The binder covers a patch of phosphopantetheine adenylyltransferase, from an unclassified Hydrogenobaculum, where strands and loops lie between helical stretches. The surface mixes aromatic and aliphatic side chains with charged ones, and the binder approaches it with its first two helices. All structures and binding effects described here come from computation, not from experiment.

Target sequence: MSQVIYPGTFDPPHLGHLDIVKRASFIFDKVFIAIAKNPHKNPMFEADFRKNLFDKILKAENLKNVYVEIFDTTLVEYAKSKDIKLVIRGVRLFTDFEYELQISMSNYILGGIETLFMMPSQEHIHISSTIVRDLIRYKASLKGFVHPIIEKDVLLS

Starting binder: MKKEKLTREEYRKLFEEVMELGREIRKVDPGLAYVASFLFAPSLLYAWKNKEGAKVTRELMKEFKKILKEKKQ

Folding the sequences together gives this model.
């Protein structure tokens, strides 16, 4: 049974993330969304809140083969704990290729982890976490950026 | 006009072929394998949307197979 990890901060989850998750759920028997508890930058939302947001989205979309977990280890250690050696990295047109190459090579060297790069469709390629967080900060409309089921949750917090 | 899409089985087969090619390239040239992975991301997205994307993906696979053959020499 094929399984994959989709790691990230997901701060908050947005439609670009969901685009990738939907395609991954179509390809793989199980998809593990792995939320990094302590990302490099201070997140806007706590990990438990980010997980709850994603759980709401998955329920609304009826994605039964997708699971959300929080990890506070290296990606390699988390992947070992799941006995999974394939991870998804989201890429966009101007993705920092050198950075993604370095991370992917390191993960392979350290844990035999293969990296699957996935691009969101053209309808969602403009969506970034930075843009979404700016919209939230200014209490602007999130329509077309995040799933409707979580719009009020992220604006009220 | 609706564009013809791959079935789930057809898409999974194409996906697995691309992943296997990537593993073969990595045995010879890991840097090239990551370049290939980046180039396959948009072609696999196109294949997700319709069969023309699958054709594009297979043509890209042919080009990388040529490069792989040259590097094994």
């Amino acid at each position: 049974m094929s399984q994959v990890i989709y790691p990230g901060t997901f701060d908050p989850p947005h439609l670009g993330h969901l685009d990738i998750v939907k395609r991954a759920s179509f390809i793989f028997d199980k998809v593990f969304i792995a939320i990094a508890k302590n990302p490099h930058k201070n997140p806007m939302f706590e990990a438990d809140f980010r997980k709850n947001l994603f759980d709401k989205i998955l329920k609304a979309e009826n994605l039964k083969n997708v699971y959300v977990e929080i990890f506070d280890t290296t990606l390699v250690e988390y992947a070992k704990s799941k006995d999974i050696k394939l991870v998804i990295r989201g890429v966009r047109l101007f993705t920092d290729f050198e950075y993604e190459l370095q991370i992917s090579m390191s993960n392979y060297i350290l844990g035999g982890i293969e990296t699957l790069f996935m691009m969101p469709s053209q309808e969602h390629i403009h969506i970034s976490s930075t843009i979404v967080r700016d919209l939230i900060r200014y209490k602007a409309s999130l329509k077309g950026f995040v799933h409707p089921i979580i719009e009020k949750d992220v604006l009220l917090s | 006009m609706k564009k013809e899409k791959l079935t789930r089985e057809e898409y999974r087969k194409l996906f697995e072929e691309v992943m296997e090619l990537g593993r073969e390239i990595r045995k010879v040239d890991p840097g090239l394998a990551y370049v290939a992975s980046f180039l396959f991301a948009p072609s696999l997205l196109y294949a997700w949307k319709n069969k023309e994307g699958a054709k594009v993906t297979r043509e890209l696979m042919k080009e990388f197979k040529k490069i792989l053959k040259e590097k094994k020499q």

Each round edits the baseline, the best design so far.

## Round 1: L45E

L45E improves predicted binding. In the binder's second helix, L45 lies against target R23, M119 and S121. Glutamate stays with R23 and S121 but leaves M119, while binder K49 gains a hydrogen bond to S121 and binder Y11 and R12 gain contacts with target R23 and I27, respectively. An acid plausibly suits this polar spot beside an arginine, although no salt bridge appears. E45 enters the baseline.

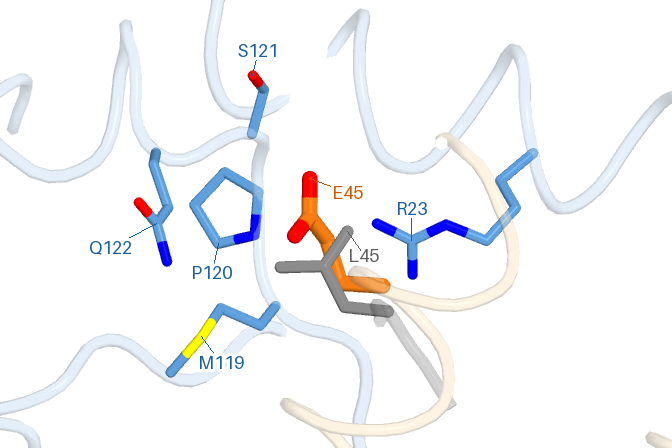
L45E beside target R23, M119 and S121, with the old side chain gray, the new one orange and target residues blue. These views use one predicted model apiece and draw its polar contacts as dashes; the description keeps to bonds found in a majority of the models.

## Round 2: G22I

With G22I, predicted binding is unchanged. Neither residue at this first-helix position keeps a contact with the target, so the added bulk has no partner there. Binder R12 stops leaning on target I27, at no apparent cost. The baseline keeps glycine.

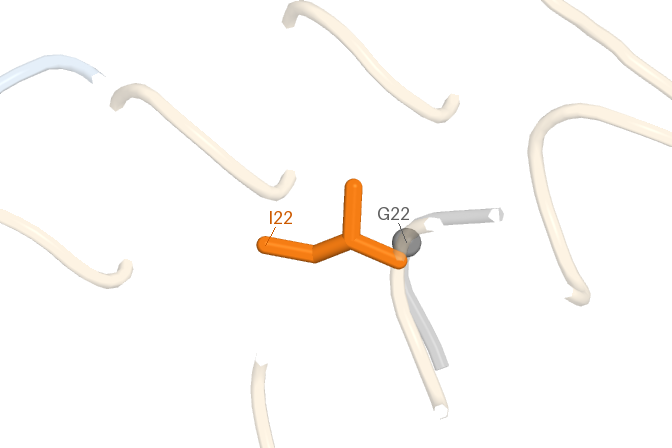
G22I, with no target residue near enough to be drawn.

## Round 3: S37N

The calculation is indifferent to S37N. Binder S37, in the second helix, rests against F117 on a target strand. Asparagine preserves that contact and adds a hydrogen bond to the backbone of target T115, which brings no clear advantage in this design. Serine stays.

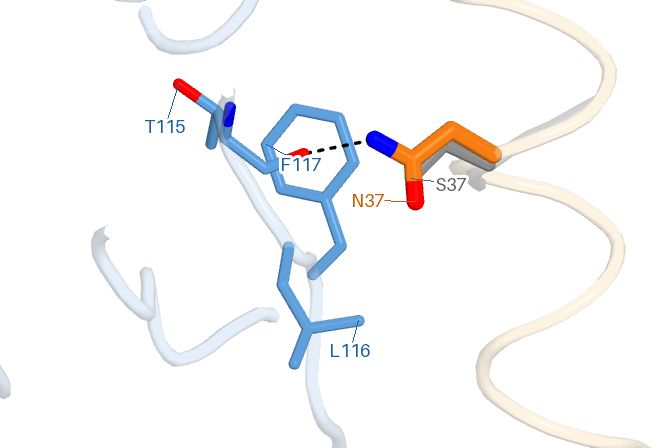
S37N next to target T115, L116 and F117.

## Round 4: R8V, R23K, Y34L, W48E

Together, R8V, R23K, Y34L and W48E send computed binding sharply down. In the baseline, binder R8 hydrogen-bonds to the backbone of target F26, and binder R23 forms a salt bridge with target E114. Binder Y34 covers target L101 and S104, while W48 meets target R23 and F26.

The variant cannot be placed reliably, so its contacts are unknown. Losing two aromatic rings and the reach of two arginines could weaken several areas at once, but no single edit can be blamed. The set is dropped.

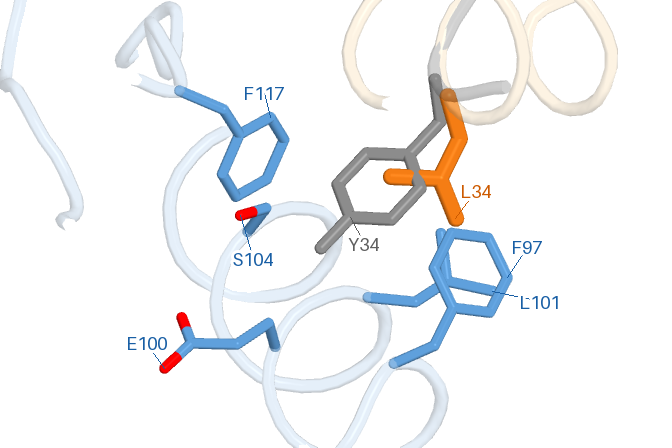
Y34L near target F97, L101 and S104, with the variant overlaid on the earlier design's pose.

## Round 5: R8F, F15I, F38Y

The combination of R8F, F15I and F38Y is predicted to be harmful. Phenylalanine's side chain cannot donate the hydrogen bond that binder R8 offers target F26. Binder F15 normally fits against target I27, F28 and L116, and F38 against target V91, F97 and F117. Shrinking one ring's position and adding a hydroxyl to the other may disturb these oily patches, though the variant's placement is too uncertain to tell. The baseline stands.

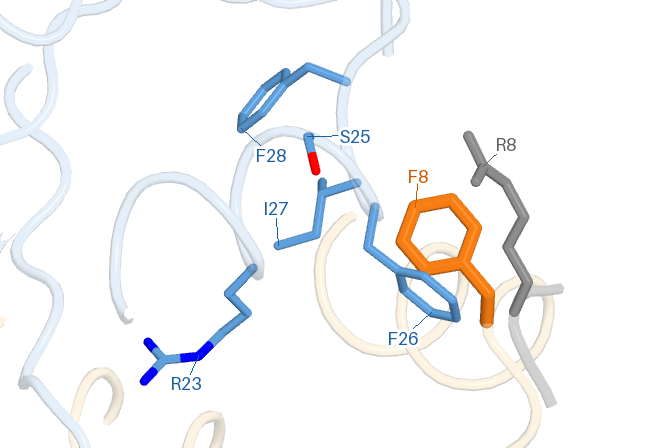
R8F near target S25, F26 and I27, with the variant superimposed on the earlier design's pose.

## Round 6: E16A

E16A is predicted to be harmless, without being helpful. Binder E16, in the first helix, only grazes target M1, and alanine makes no lasting contact. There seems to be little to lose here, and the edit is not kept.

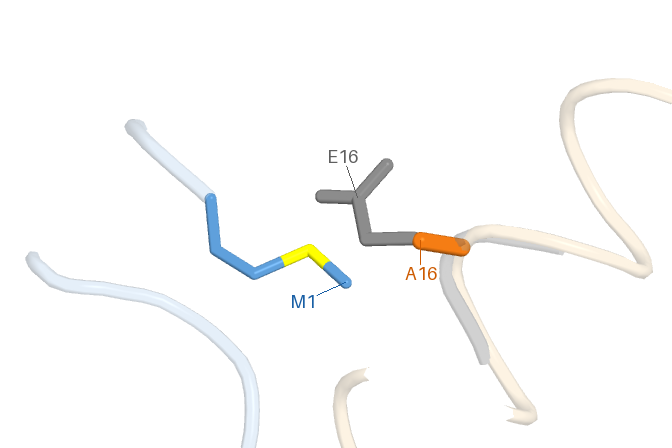
E16A near target M1.

## Round 7: V35I, P42G, W48Y

The calculation favors V35I, P42G and W48Y, all in the binder's second helix. Isoleucine, like valine, only brushes target F97. Glycine gives up most of proline's contact with target M119, and tyrosine takes over tryptophan's place against target R23 and F26. Binder M19 also loses touch with target L86.

These contacts do not explain the gain. Removing a proline may relax the helix, but that inference is untested because the edits arrive together. All three are carried forward.

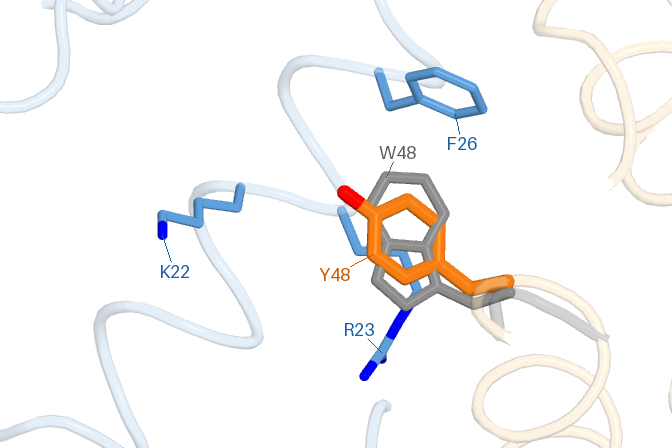
W48Y beside target K22, R23 and F26.

## Round 8: M61I

Computed binding holds level with M61I. This position is in the binder's third helix, and neither side chain engages the target. Binder I35 settles closer to target F97 without a clear benefit, and methionine remains.

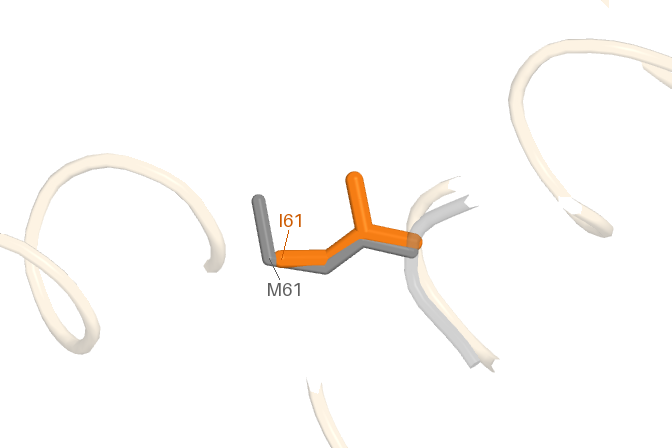
M61I, with no target residue within drawing range.

## Round 9: S37N

On the present baseline, S37N is expected to help. Serine now makes only glancing contact with target F117. Asparagine sits against that residue and hydrogen-bonds to the backbone of both T115 and F117. Binder R8 also gains a hydrogen bond to the backbone of target S25, and binder M19 returns to target L86.

An amide can both donate and accept hydrogen bonds, which suits an exposed strand edge. In round 3 it bonded only to T115, so the intervening second-helix edits may have positioned it better. N37 joins the baseline.

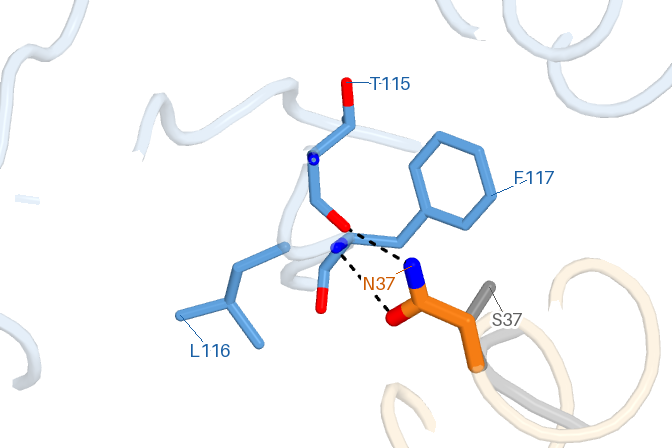
S37N alongside target T115, L116 and F117.

## Round 10: F38H

Predicted binding is reduced by F38H. Binder F38 nestles among target V91, F94, F97 and M119, whereas histidine retains only V91. Binder R8 also loses its bond to target S25. The smaller, more polar ring probably fills this hydrophobic cluster poorly, so phenylalanine stays.

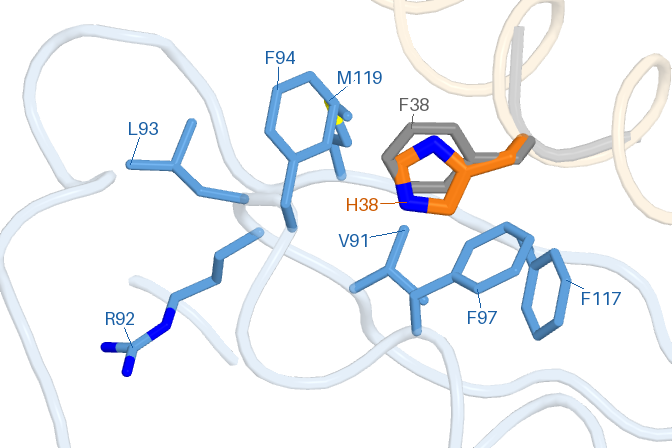
F38H among target V91, F94, F97 and M119.

## Round 11: F15M, R26F, G42L

F15M, R26F and G42L are strongly disfavored by the calculation. Binder M15 keeps target F28 and L116 but loses I27. Position 26 of the binder shifts from target Y108 to M105, and L42 presses on target M119, which glycine hardly reaches.

Binder R8 moves from target S25 toward I27 and D29, while binder Y11 loses target R23 and F26. The first helix may be seated less well, although the responsible edit is unclear. None is retained.

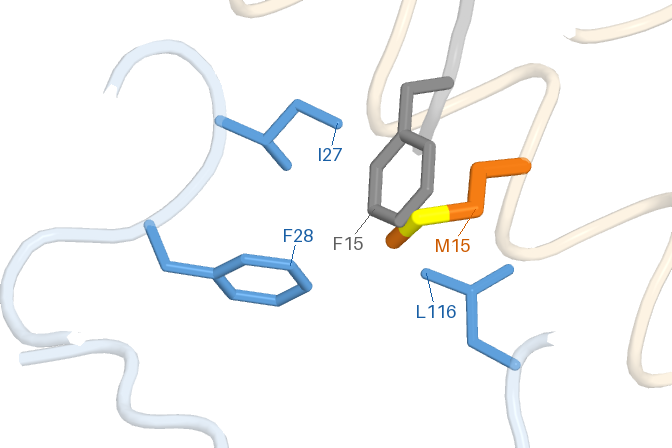
F15M beside target I27, F28 and L116.

## Round 12: M19L

Computed binding goes up with M19L. In the binder's first helix, methionine contacts target L86, while leucine meets target M1 instead. Nearby, binder F15 extends its contacts to target M118. The shorter, branched side chain may let that ring settle more fully into its patch. L19 is adopted.

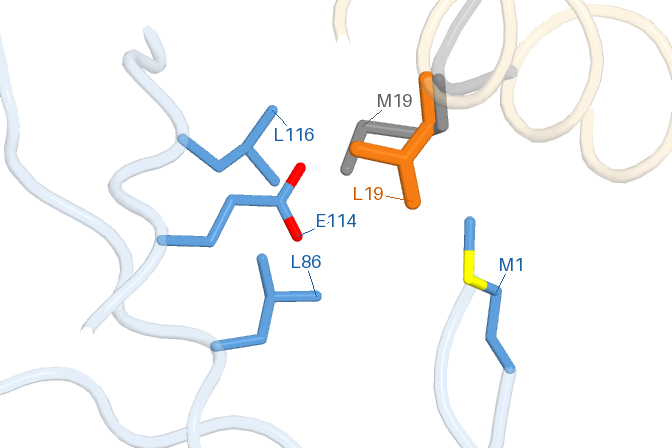
M19L near target M1, L86 and L116.

## Round 13: N37D, F38D, E45F, Y48F

N37D, F38D, E45F and Y48F are expected to hurt badly. No dependable binding arrangement emerges, so any explanation rests on the old contacts. Aspartate lacks the hydrogen-bond donor that binder N37 presents to the target strand, and D38 would bring charge into the cluster around target F94 and F97. The other edits strip an acid and a hydroxyl from beside target R23. Their separate effects are unknown, and all are discarded.

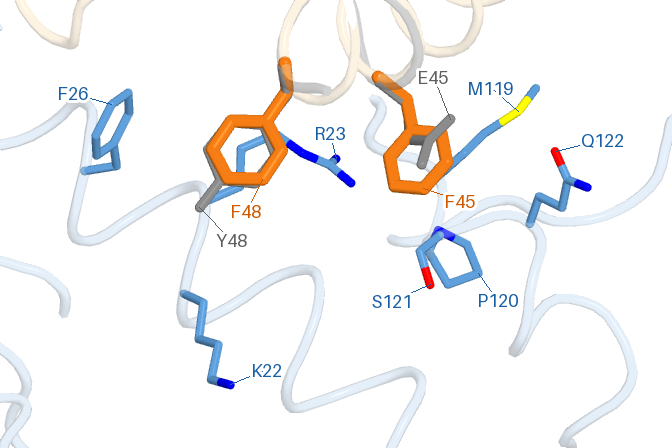
E45F and Y48F near target R23, F26 and S121, with the variant overlaid on the earlier design's pose.

## Round 14: V18A, P30L, Y46W

With V18A, P30L and Y46W, predicted binding falls. None of the original binder residues holds a target contact, and of the replacements only L30 skims target M105. Binder R26 gains a salt bridge to target E114 and E45 reaches target P120, but binder F15 loses target M118 and L19 loses target M1. Altered packing within the binder could be responsible, though the contacts leave the cause open. The baseline is retained.

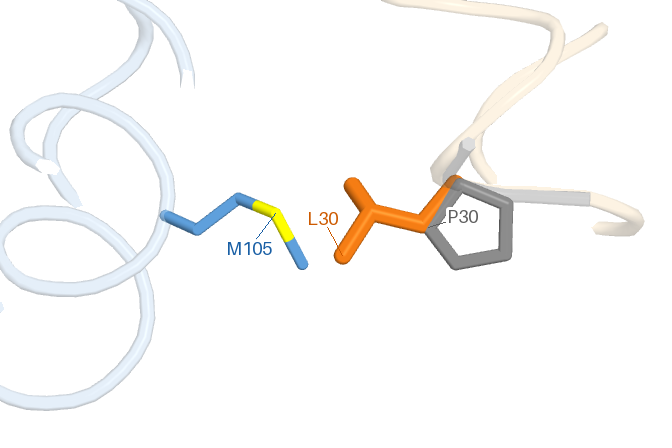
P30L near target M105.

## Round 15: F15L, R26Q, Y34F, A41G

A large drop in computed binding follows F15L, R26Q, Y34F and A41G. Binder L15 no longer reaches target M118, while Q26 still meets target Y108. Without its hydroxyl, binder F34 loses the hydrogen bond to the backbone of target S104, along with contact to S104 and M105. Binder G41 gives up alanine's close fit against target F117 and M118.

Binder Y11 also leaves target R23 and F26. New contacts elsewhere, including binder F38 with target T95 and F117, apparently cannot offset these combined losses. The set is rejected.

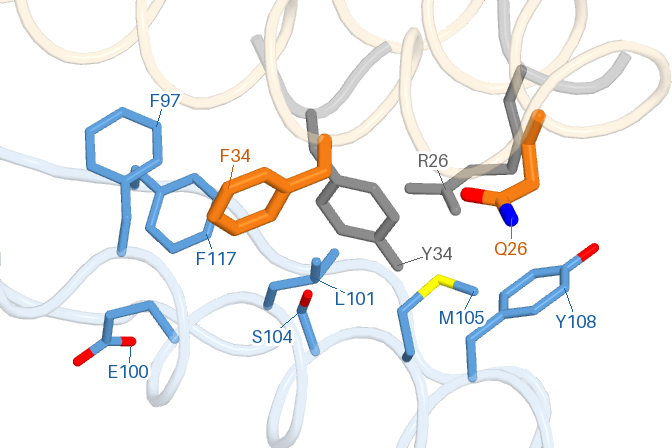
Y34F and R26Q near target L101, S104, M105 and Y108.

## Round 16: E16S, G22I, P30L, N50S

E16S, G22I, P30L and N50S are together predicted to be helpful. Binder L30, in the second helix, now rests on target Y108, which proline does not reach. Binder positions 16 and 19 both lose target M1, while I22 and the loop residue S50 have no sustained target contact. Binder R26 forms a salt bridge with target E114.

Leucine against a tyrosine ring is a plausible gain. However, P30L and the same salt bridge also appear in round 14, without the Y108 contact from L30, so neither guarantees a benefit. All four edits are kept as a group.

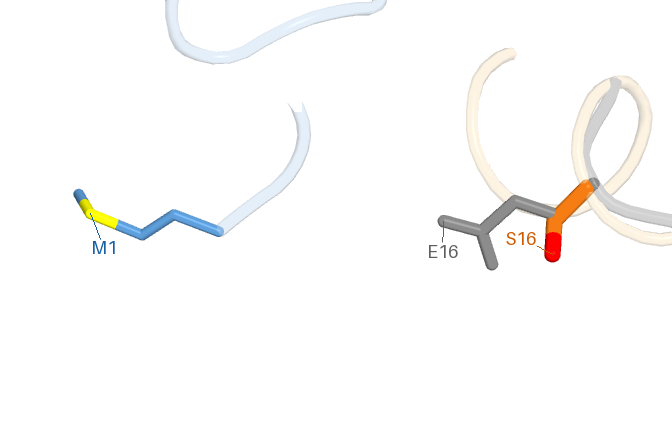
E16S near target M1.

## What the predictions favor

The design from round 16 is the best overall, with far better predicted binding than the start and a confidently modelled interface.

Final binder: MKKEKLTREEYRKLFSEVLELIREIRKVDLGLAYIANFLFAGSLEYAYKSKEGAKVTRELMKEFKKILKEKKQ

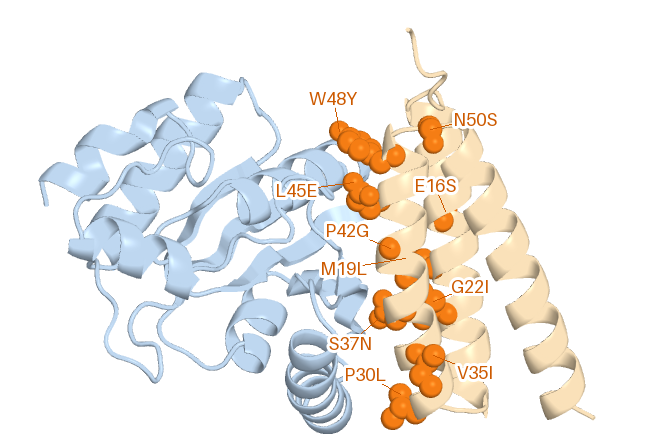
The whole final complex, with the target pale blue, the binder pale orange and side chains that differ from the start as orange spheres.

The predictions favor aromatic side chains on this target's hydrophobic patches. Binder F38, against target V91, F94, F97 and M119, has the most direct support. Binder F15 covers target I27, F28, L116 and M118, and Y34 spans target F97 to M105 while hydrogen-bonding to backbone. Both are tested only in combinations, as are Y48 against target R23 and F26, L30 against Y108 and the small A41 against F117. Leucine is preferred to methionine at binder position 19.

Polar groups are favored where they have partners. Binder N37 bonds to the target strand at T115 and F117, with a benefit that depends on the rest of the design. Binder E45 sits beside target R23 and S121, and K49 pairs with target E123. Binder R8 bonds to the backbone of target F26, R12 pairs with target D29, and binder R23 and R26 pair with target E114.

The calculations argue against a polar residue at binder position 38, and against sets of edits that shrink the aromatic contacts or remove backbone hydrogen bonds. Lone edits at positions with little or no target contact offer no clear predicted gain.